# Side-chain replacements in a minibinder against ribosome-binding factor A

The target was ribosome-binding factor A from Bacillota.

Target sequence: MSIKQERLNQIIFKEVSEIIQFSLKDPNIGFVTITDVQVTNDYSYATIYVSFLGKQERNEAGIKALNHGKGFIRSELAKKLTIRKVPELLFKLDETLTKSRKIDAILQEIKKDDK

Starting binder sequence: MKLSLSELLRILFSKFSSVEEVDKFAQKLISKSKNSEFLERYYKRARNYIDKEIDDKERQLLSKLLFFISLFKYIEYEEAQ

Structure prediction before any mutation:
Amino acid sequence: MSIKQERLNQIIFKEVSEIIQFSLKDPNIGFVTITDVQVTNDYSYATIYVSFLGKQERNEAGIKALNHGKGFIRSELAKKLTIRKVPELLFKLDETLTKSRKIDAILQEIKKDDK
Amino acid sequence: MKLSLSELLRILFSKFSSVEEVDKFAQKLISKSKNSEFLERYYKRARNYIDKEIDDKERQLLSKLLFFISLFKYIEYEEAQ
């Protein structure tokens, strides 16, 4: 990954975190946080991975609401960026907390290490 | 080299034994941010939401650690600007 690509990932992470908290008031979203951003090599697309920090059943409605609002979020991002081409946004669910097997394995591994 | 989110959560869970320890370090990081007012509100909203929505204490801690990773990334990226 290039230095320019990595810098754009970081800027998008920071700015979209603010946009979601200040400008997006959709109750279907609940509470969302960004876990990672990956811009394509040609800067055309940015995948924004998010976690909903609550009950698993809210995830589908939340990701749908975020992607419904992605045009608005991109517009707000464009106001903050000085680059000529702002990537198209796609929100994807980070499922680390919602998959019980991964969480259970982490807890079991940590308890073994404590011994 | 980048650690996976699962690996980061495992490391942080082994270092923090309680929510109070996580809160203490989070407040310290927020106080150093140029955007501390936003981060204070953001962290407080996340914490309250997690406490309301999740019953299991270990899963509460994991959610708060995931949010702590996001908070840490925000501050790191802010400093890189």

All structures, and every judgment of whether a replacement strengthened, weakened or preserved binding, came from computation rather than measurement.

## Y42L

Our calculations indicated that Y42L strongly disfavored complex formation relative to the starting design. On binder helix 3, Y42 had rested against target Q21 and F31 and formed a hydrogen bond with target T33. The shorter leucine only grazed Q21 and F31 and had no hydroxyl to offer, so the loss probably reflected both reach and hydrogen bonding. The starting design remained the current lead.

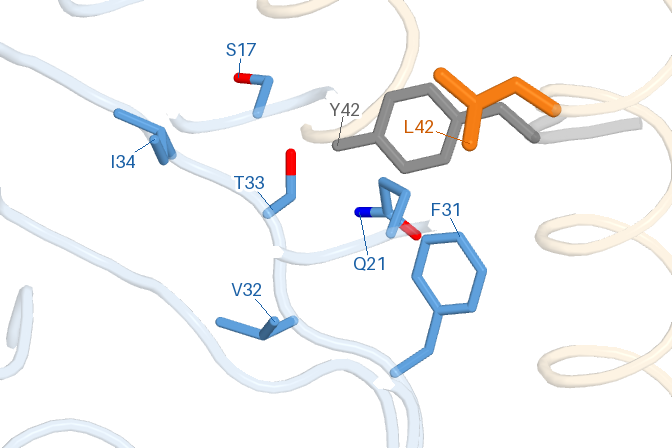
Y42L is shown near target Q21, F31 and T33, with the old side chain in gray, the new one in orange and target residues in blue. These views use one predicted model apiece and draw its polar contacts as dashes; the text goes by what most predictions agree on, which may be fewer bonds.

## A46N

Per the model, A46N probably lowered affinity by a wide margin. The methyl group of A46, on binder helix 3, had lain against target F31, whereas the mutant could not be placed reliably on the target. A polar amide may have been costly to bury beside that aromatic ring. The replacement was discarded.

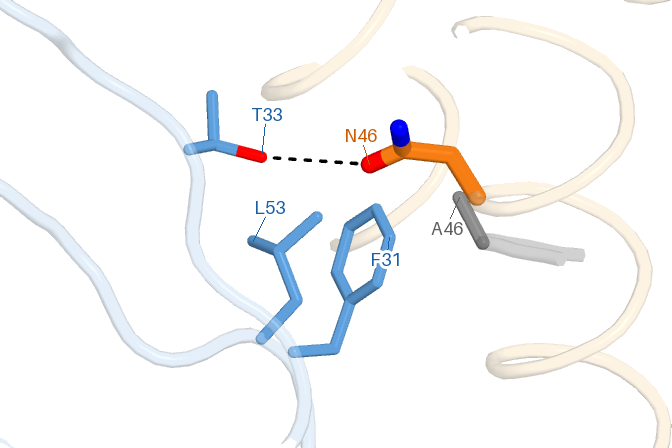
A46N is shown with target F31, T33 and L53.

## A46F, Y49N and E58K

The binder bearing A46F, Y49N and E58K was predicted to bind far more weakly than the current lead. On binder helix 3, A46 had touched target F31, and Y49 had covered target G30, F31, L53 and G54. On helix 4, E58 had only brushed target L107 and K111. With no dependable bound structure and three simultaneous changes, the loss could not be assigned to any one replacement. The set was dropped.

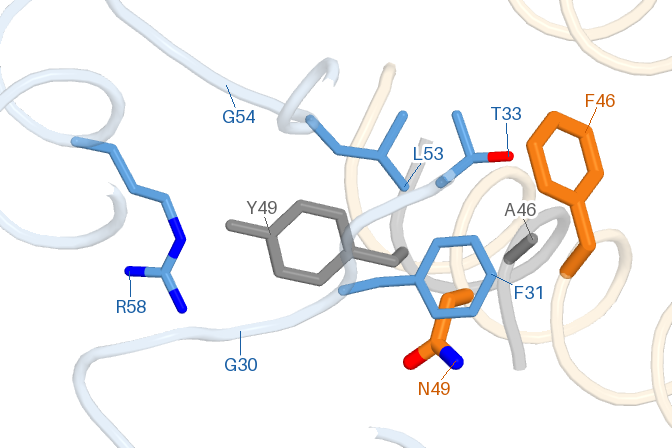
Y49N and A46F are shown with target G30, F31, L53 and G54.

## E58F

After E58F, the computed affinity was much lower. The new ring on binder helix 4 lay against target L107, I110 and K111, a patch the glutamate had hardly reached, but binder L5 and L66 both lost contact with target T35. The added hydrophobic contact may have come at the expense of fit elsewhere. The current lead was retained.

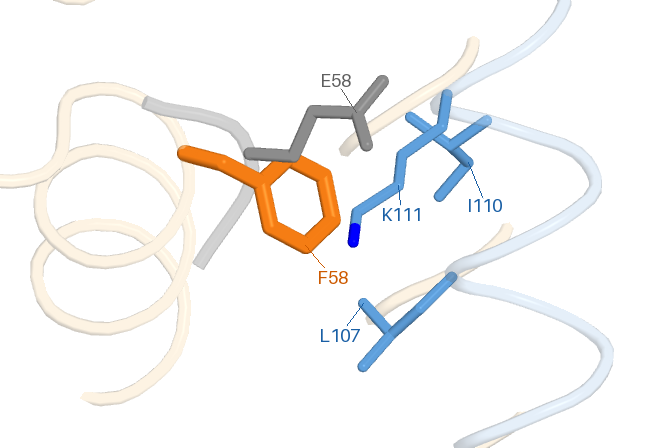
E58F is shown with target L107, I110 and K111.

## Y42F, L62M and L66K

As for Y42F, L62M and L66K, the mutant was expected to bind much more loosely. Binder F42 still met target Q21 and F31 but lacked the hydrogen bond to T33. On helix 4, M62 made no lasting contact where leucine had touched target L107. K66 exchanged target T35, S51 and L97 for L53, and the binder shifted. The missing hydroxyl and a charge at a formerly hydrophobic position were both plausible causes. None of the three was kept.

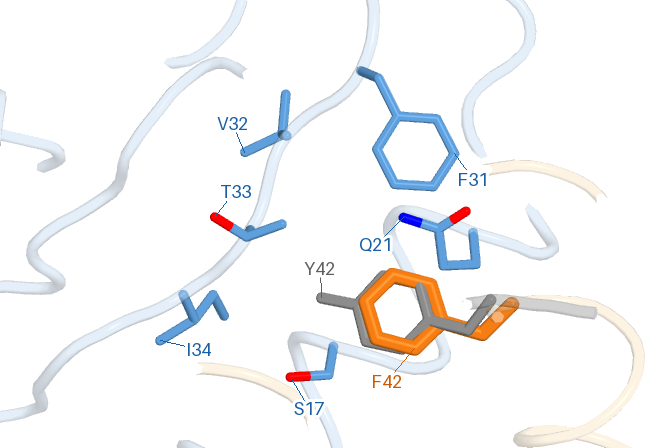
Y42F is shown with target Q21, F31 and T33.

## S63Y, F72A and A80N

Our calculations indicated that S63Y, F72A and A80N together favored complex formation. All three lay on binder helix 4. S63 had scarcely reached target L53 and L97, whereas Y63 settled against both and against G54. N80 turned a marginal contact with target Q10 into a hydrogen bond, while position 72 had no consistent target contact before or after. The aromatic packing and the new bond could each have contributed. This mutant became the current lead.

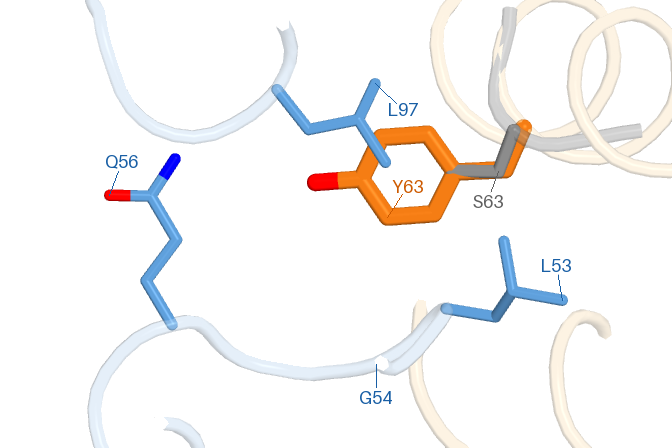
S63Y is shown with target L53, G54, Q56 and L97.

## R41Y, I50L and S70G

Per the model, R41Y, I50L and S70G probably reduced affinity sharply. On binder helix 3, R41 had grazed target F22 and I50 had contacted target L53. On helix 4, S70 had formed hydrogen bonds with target T33 and the backbone of I34. Glycine lacks serine's hydroxyl and tends to destabilize helices, making S70G a suspect, but no trustworthy complex was obtained to examine. The combination was rejected.

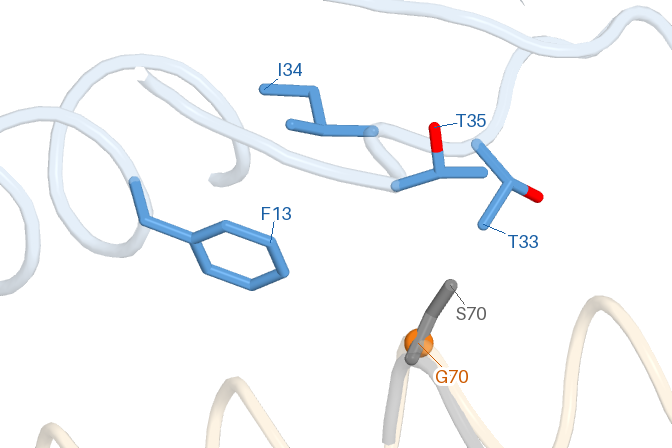
S70G is shown with target F13, T33, I34 and T35.

## Y63E

The binder bearing Y63E was predicted to hold the target much less well than the current lead. The glutamate on helix 4 kept contact with target L53 but not G54 or L97. Binder L62 also parted from target L97 and I103, and binder R10 lost its salt bridge to target E109. This largely nonpolar patch appeared to suit a broad ring better than a carboxylate, and Y63 was retained.

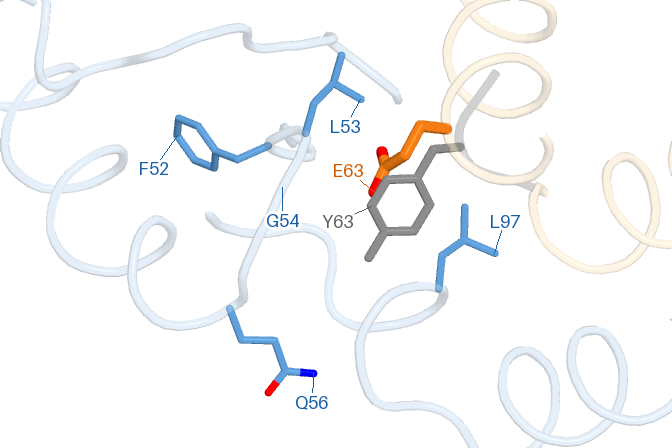
Y63E is shown with target L53, G54 and L97.

## L9I, R10N and Y42F

After L9I, R10N and Y42F, the modelled affinity was far lower. On binder helix 1, I9 gave up leucine's packing against target I106. N10 touched I106 instead, but its neutral amide could not replace the salt bridge to target E109. F42 again lacked the hydrogen bond to target T33. These losses may have added up, and the current lead was unchanged.

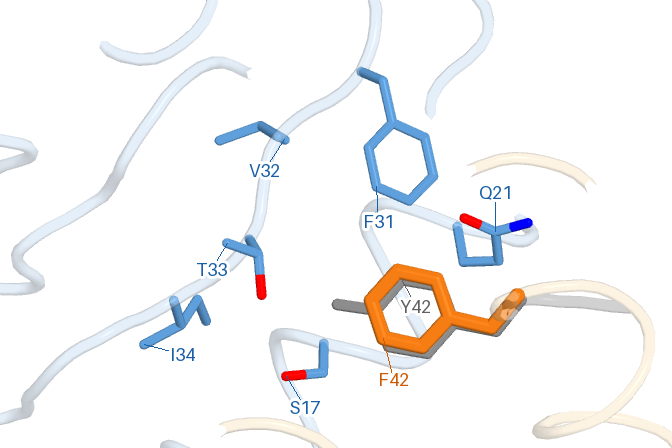
Y42F in this triple mutant is shown with target S17, Q21, F31 and T33.

## Y42F

With Y42F alone, the binder was expected to bind more loosely than the current lead. The ring still lay against target Q21 and F31, but the hydrogen bond to target T33 was gone. Because the two side chains differ only by a hydroxyl, this mutant suggested that the polar group contributed beyond the packing of the ring. Y42 was kept.

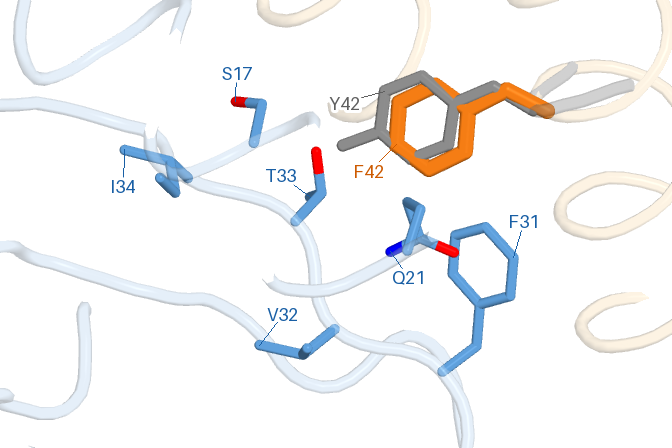
The single replacement Y42F is shown with target Q21, F31, V32 and T33.

## N80S

Our calculations indicated that N80S disfavored complex formation. At the end of binder helix 4, serine formed a hydrogen bond with target Q10, as asparagine had. The distant salt bridge between binder R10 and target E109 disappeared, but the local contacts did not explain the decline. N80 stayed in the current lead.

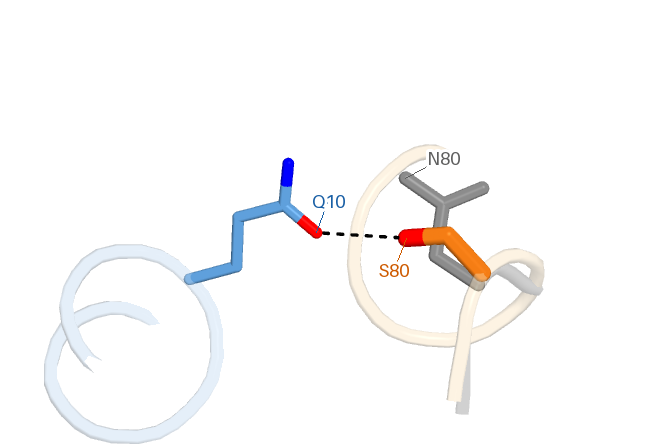
N80S is shown with target Q10.

## K73L

Per the model, K73L probably caused a large drop in affinity. On binder helix 4, K73 had leaned on target F13 while forming a hydrogen bond with the backbone of target T35. Leucine touched target F13, T35 and D36 but could not make that bond. The binder moved, gaining some contacts while losing others, including the hydrogen bond from its N35 to target E18. Lysine's amino group may therefore have helped fix the binder's orientation, and K73 was retained.

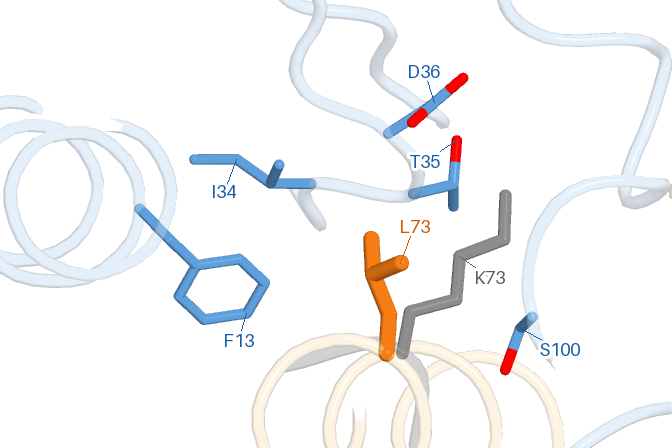
K73L is shown with target F13, T35 and D36, with the previous binder superimposed on the new pose.

## Y49F, F67I and E78R

The binder bearing Y49F, F67I and E78R was predicted to bind less well than the current lead. On helix 3, F49 kept target F31 and L53 but lost G30. On helix 4, I67 preserved the contacts with target F31, T33 and L53, and R78 met target K14 more fully than glutamate had. Binder S70 lost its packing against target T33. These mixed changes pointed to no single cause, and the mutant was set aside.

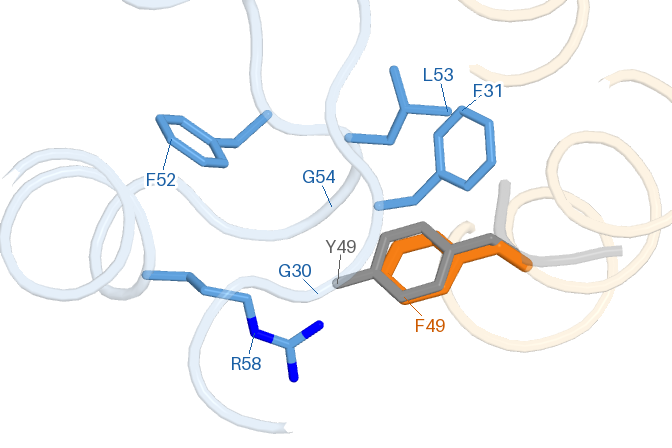
Y49F is shown with target G30, F31 and L53.

## Y49E, L62A and F67Y

After Y49E, L62A and F67Y, the predicted affinity fell steeply, and no reliable binding arrangement emerged. Binder Y49 and F67 had both contacted target F31 and L53, while binder L62 had met target L97 and I103. Adding a charge, shortening a hydrophobic side chain and introducing a hydroxyl could each have disturbed this nonpolar packing. None was carried forward.

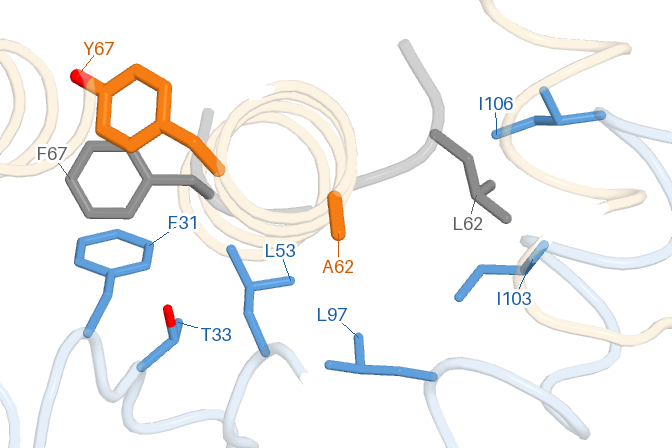
F67Y and L62A are shown with target F31, T33, L53, L97 and I103.

## A46F

As for A46F alone, the mutant was expected to bind more tightly than the current lead. Alanine on binder helix 3 had reached only target F31, whereas phenylalanine spanned F31 and L53, probably filling that hydrophobic site more completely. Nearby, binder N35 and L39 gained contact with target F22, and binder F38 left target E18 and Q21. The hydrogen bond from binder Y42 moved from target T33 to the backbone of V32.

Size was thus an unlikely explanation for the A46N result. The earlier triple mutant containing A46F had probably suffered from Y49N, E58K or its different parent sequence. A46F joined S63Y, F72A and A80N in the current lead.

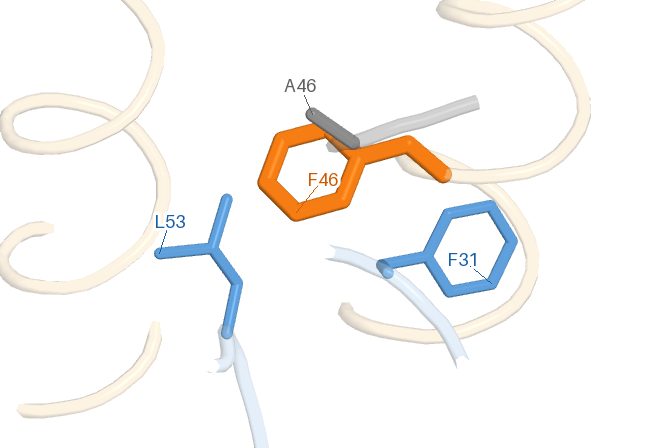
A46F is shown with target F31 and L53.

## S6E, Y42L and L66I

Our calculations indicated that S6E, Y42L and L66I disfavored complex formation. On binder helix 1, E6 replaced faint contacts with a hydrogen bond to target S100 and packing against K102 and I103. Binder I66 kept leucine's partners, target L53 and L97. Binder L42 touched target F22 and F31 but lost Q21 and the bond to the V32 backbone, and the binder changed position. The earlier single mutant made Y42L the likeliest cause. The set was not adopted.

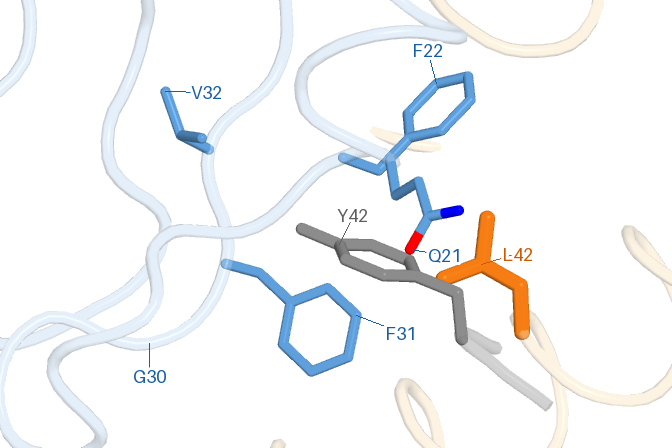
Y42L is shown with target Q21, F22, F31 and V32.

## S14Q, R45D and L62E

Per the model, S14Q, R45D and L62E probably weakened binding greatly. Position 14 on binder helix 1 had no stable target contact in either form. On helix 3, D45 only skimmed target F31, against which the longer arginine had rested. On helix 4, E62 replaced a leucine that had lightly touched target I103, placing a negative charge near target D104. Repulsion and reduced packing may both have contributed as the binder shifted. The current lead was kept.

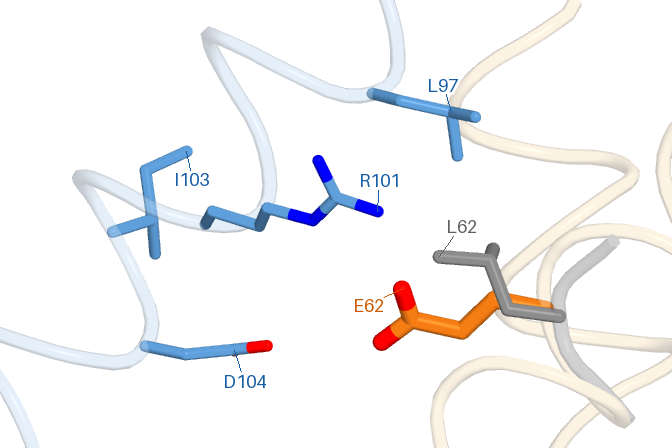
L62E is shown with target L97, R101, I103 and D104.

## F13K

The binder bearing F13K was predicted to bind far less well than the current lead. On binder helix 1, F13 had nestled against target L107 and I110, whereas lysine made no persistent target contact. A charged, flexible side chain was presumably a poor match for these aliphatic residues. The replacement was discarded.

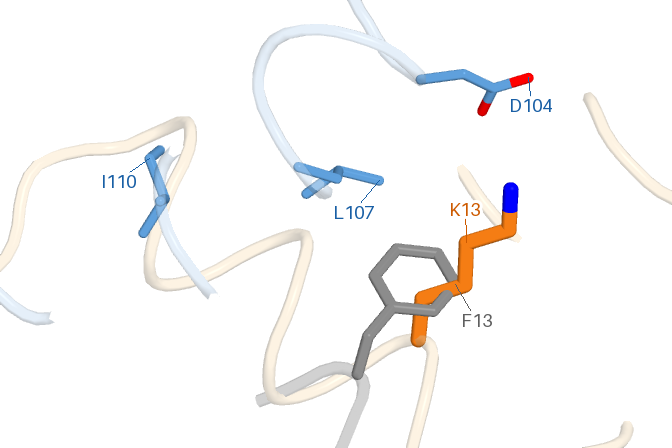
Binder F13K is shown with target D104, L107 and I110.

## The design carrying A46F, S63Y, F72A and A80N

The best design overall carried A46F, S63Y, F72A and A80N. It was predicted to bind far better than the starting design, and its interface was modelled with confidence.

Final binder sequence: MKLSLSELLRILFSKFSSVEEVDKFAQKLISKSKNSEFLERYYKRFRNYIDKEIDDKERQLLYKLLFFISLAKYIEYEENQ

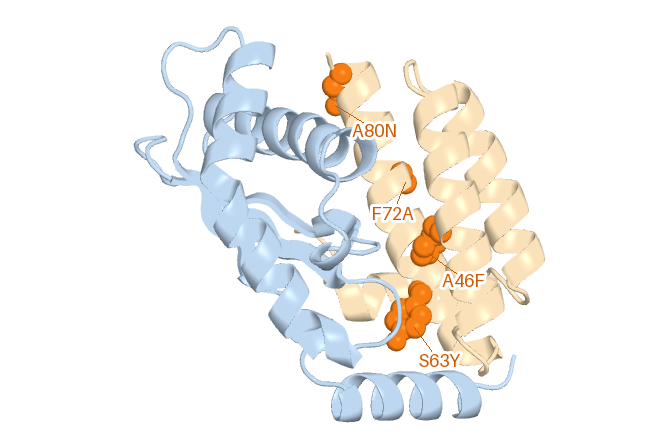
The final complex is shown with the target in pale blue, the binder in pale orange and the side chains from A46F, S63Y, F72A and A80N as orange spheres.

## What the predictions favored

The predictions favored aromatic coverage of the target surface around F31, L53 and G54. Binder F46 and Y63 were each supported by single replacements, while neighboring Y49, L66 and F67 were changed only in combinations, all unfavorable. A second hydrophobic patch, target L107 and I110, preferred phenylalanine to lysine at binder position 13.

They also favored side chains that combined packing with a hydrogen bond to the target strand from V32 to T35: tyrosine at binder position 42, lysine at 73 and, less directly supported, serine at 70. Asparagine was preferred to serine at binder position 80, opposite target Q10. Binder Y74 and Y77 lay along the target helix spanning Q10 to E18 but were never varied.

The predictions argued against small polar or charged side chains on the hydrophobic patches, against removing the hydrogen-bonding groups at binder positions 42 and 73 and, tentatively, against an acidic residue near target D104. Added hydrophobic contact was not sufficient, as E58F and K73L showed. It was favored where it extended the packing around target F31 and L53 while preserving hydrogen bonding to the adjacent strand.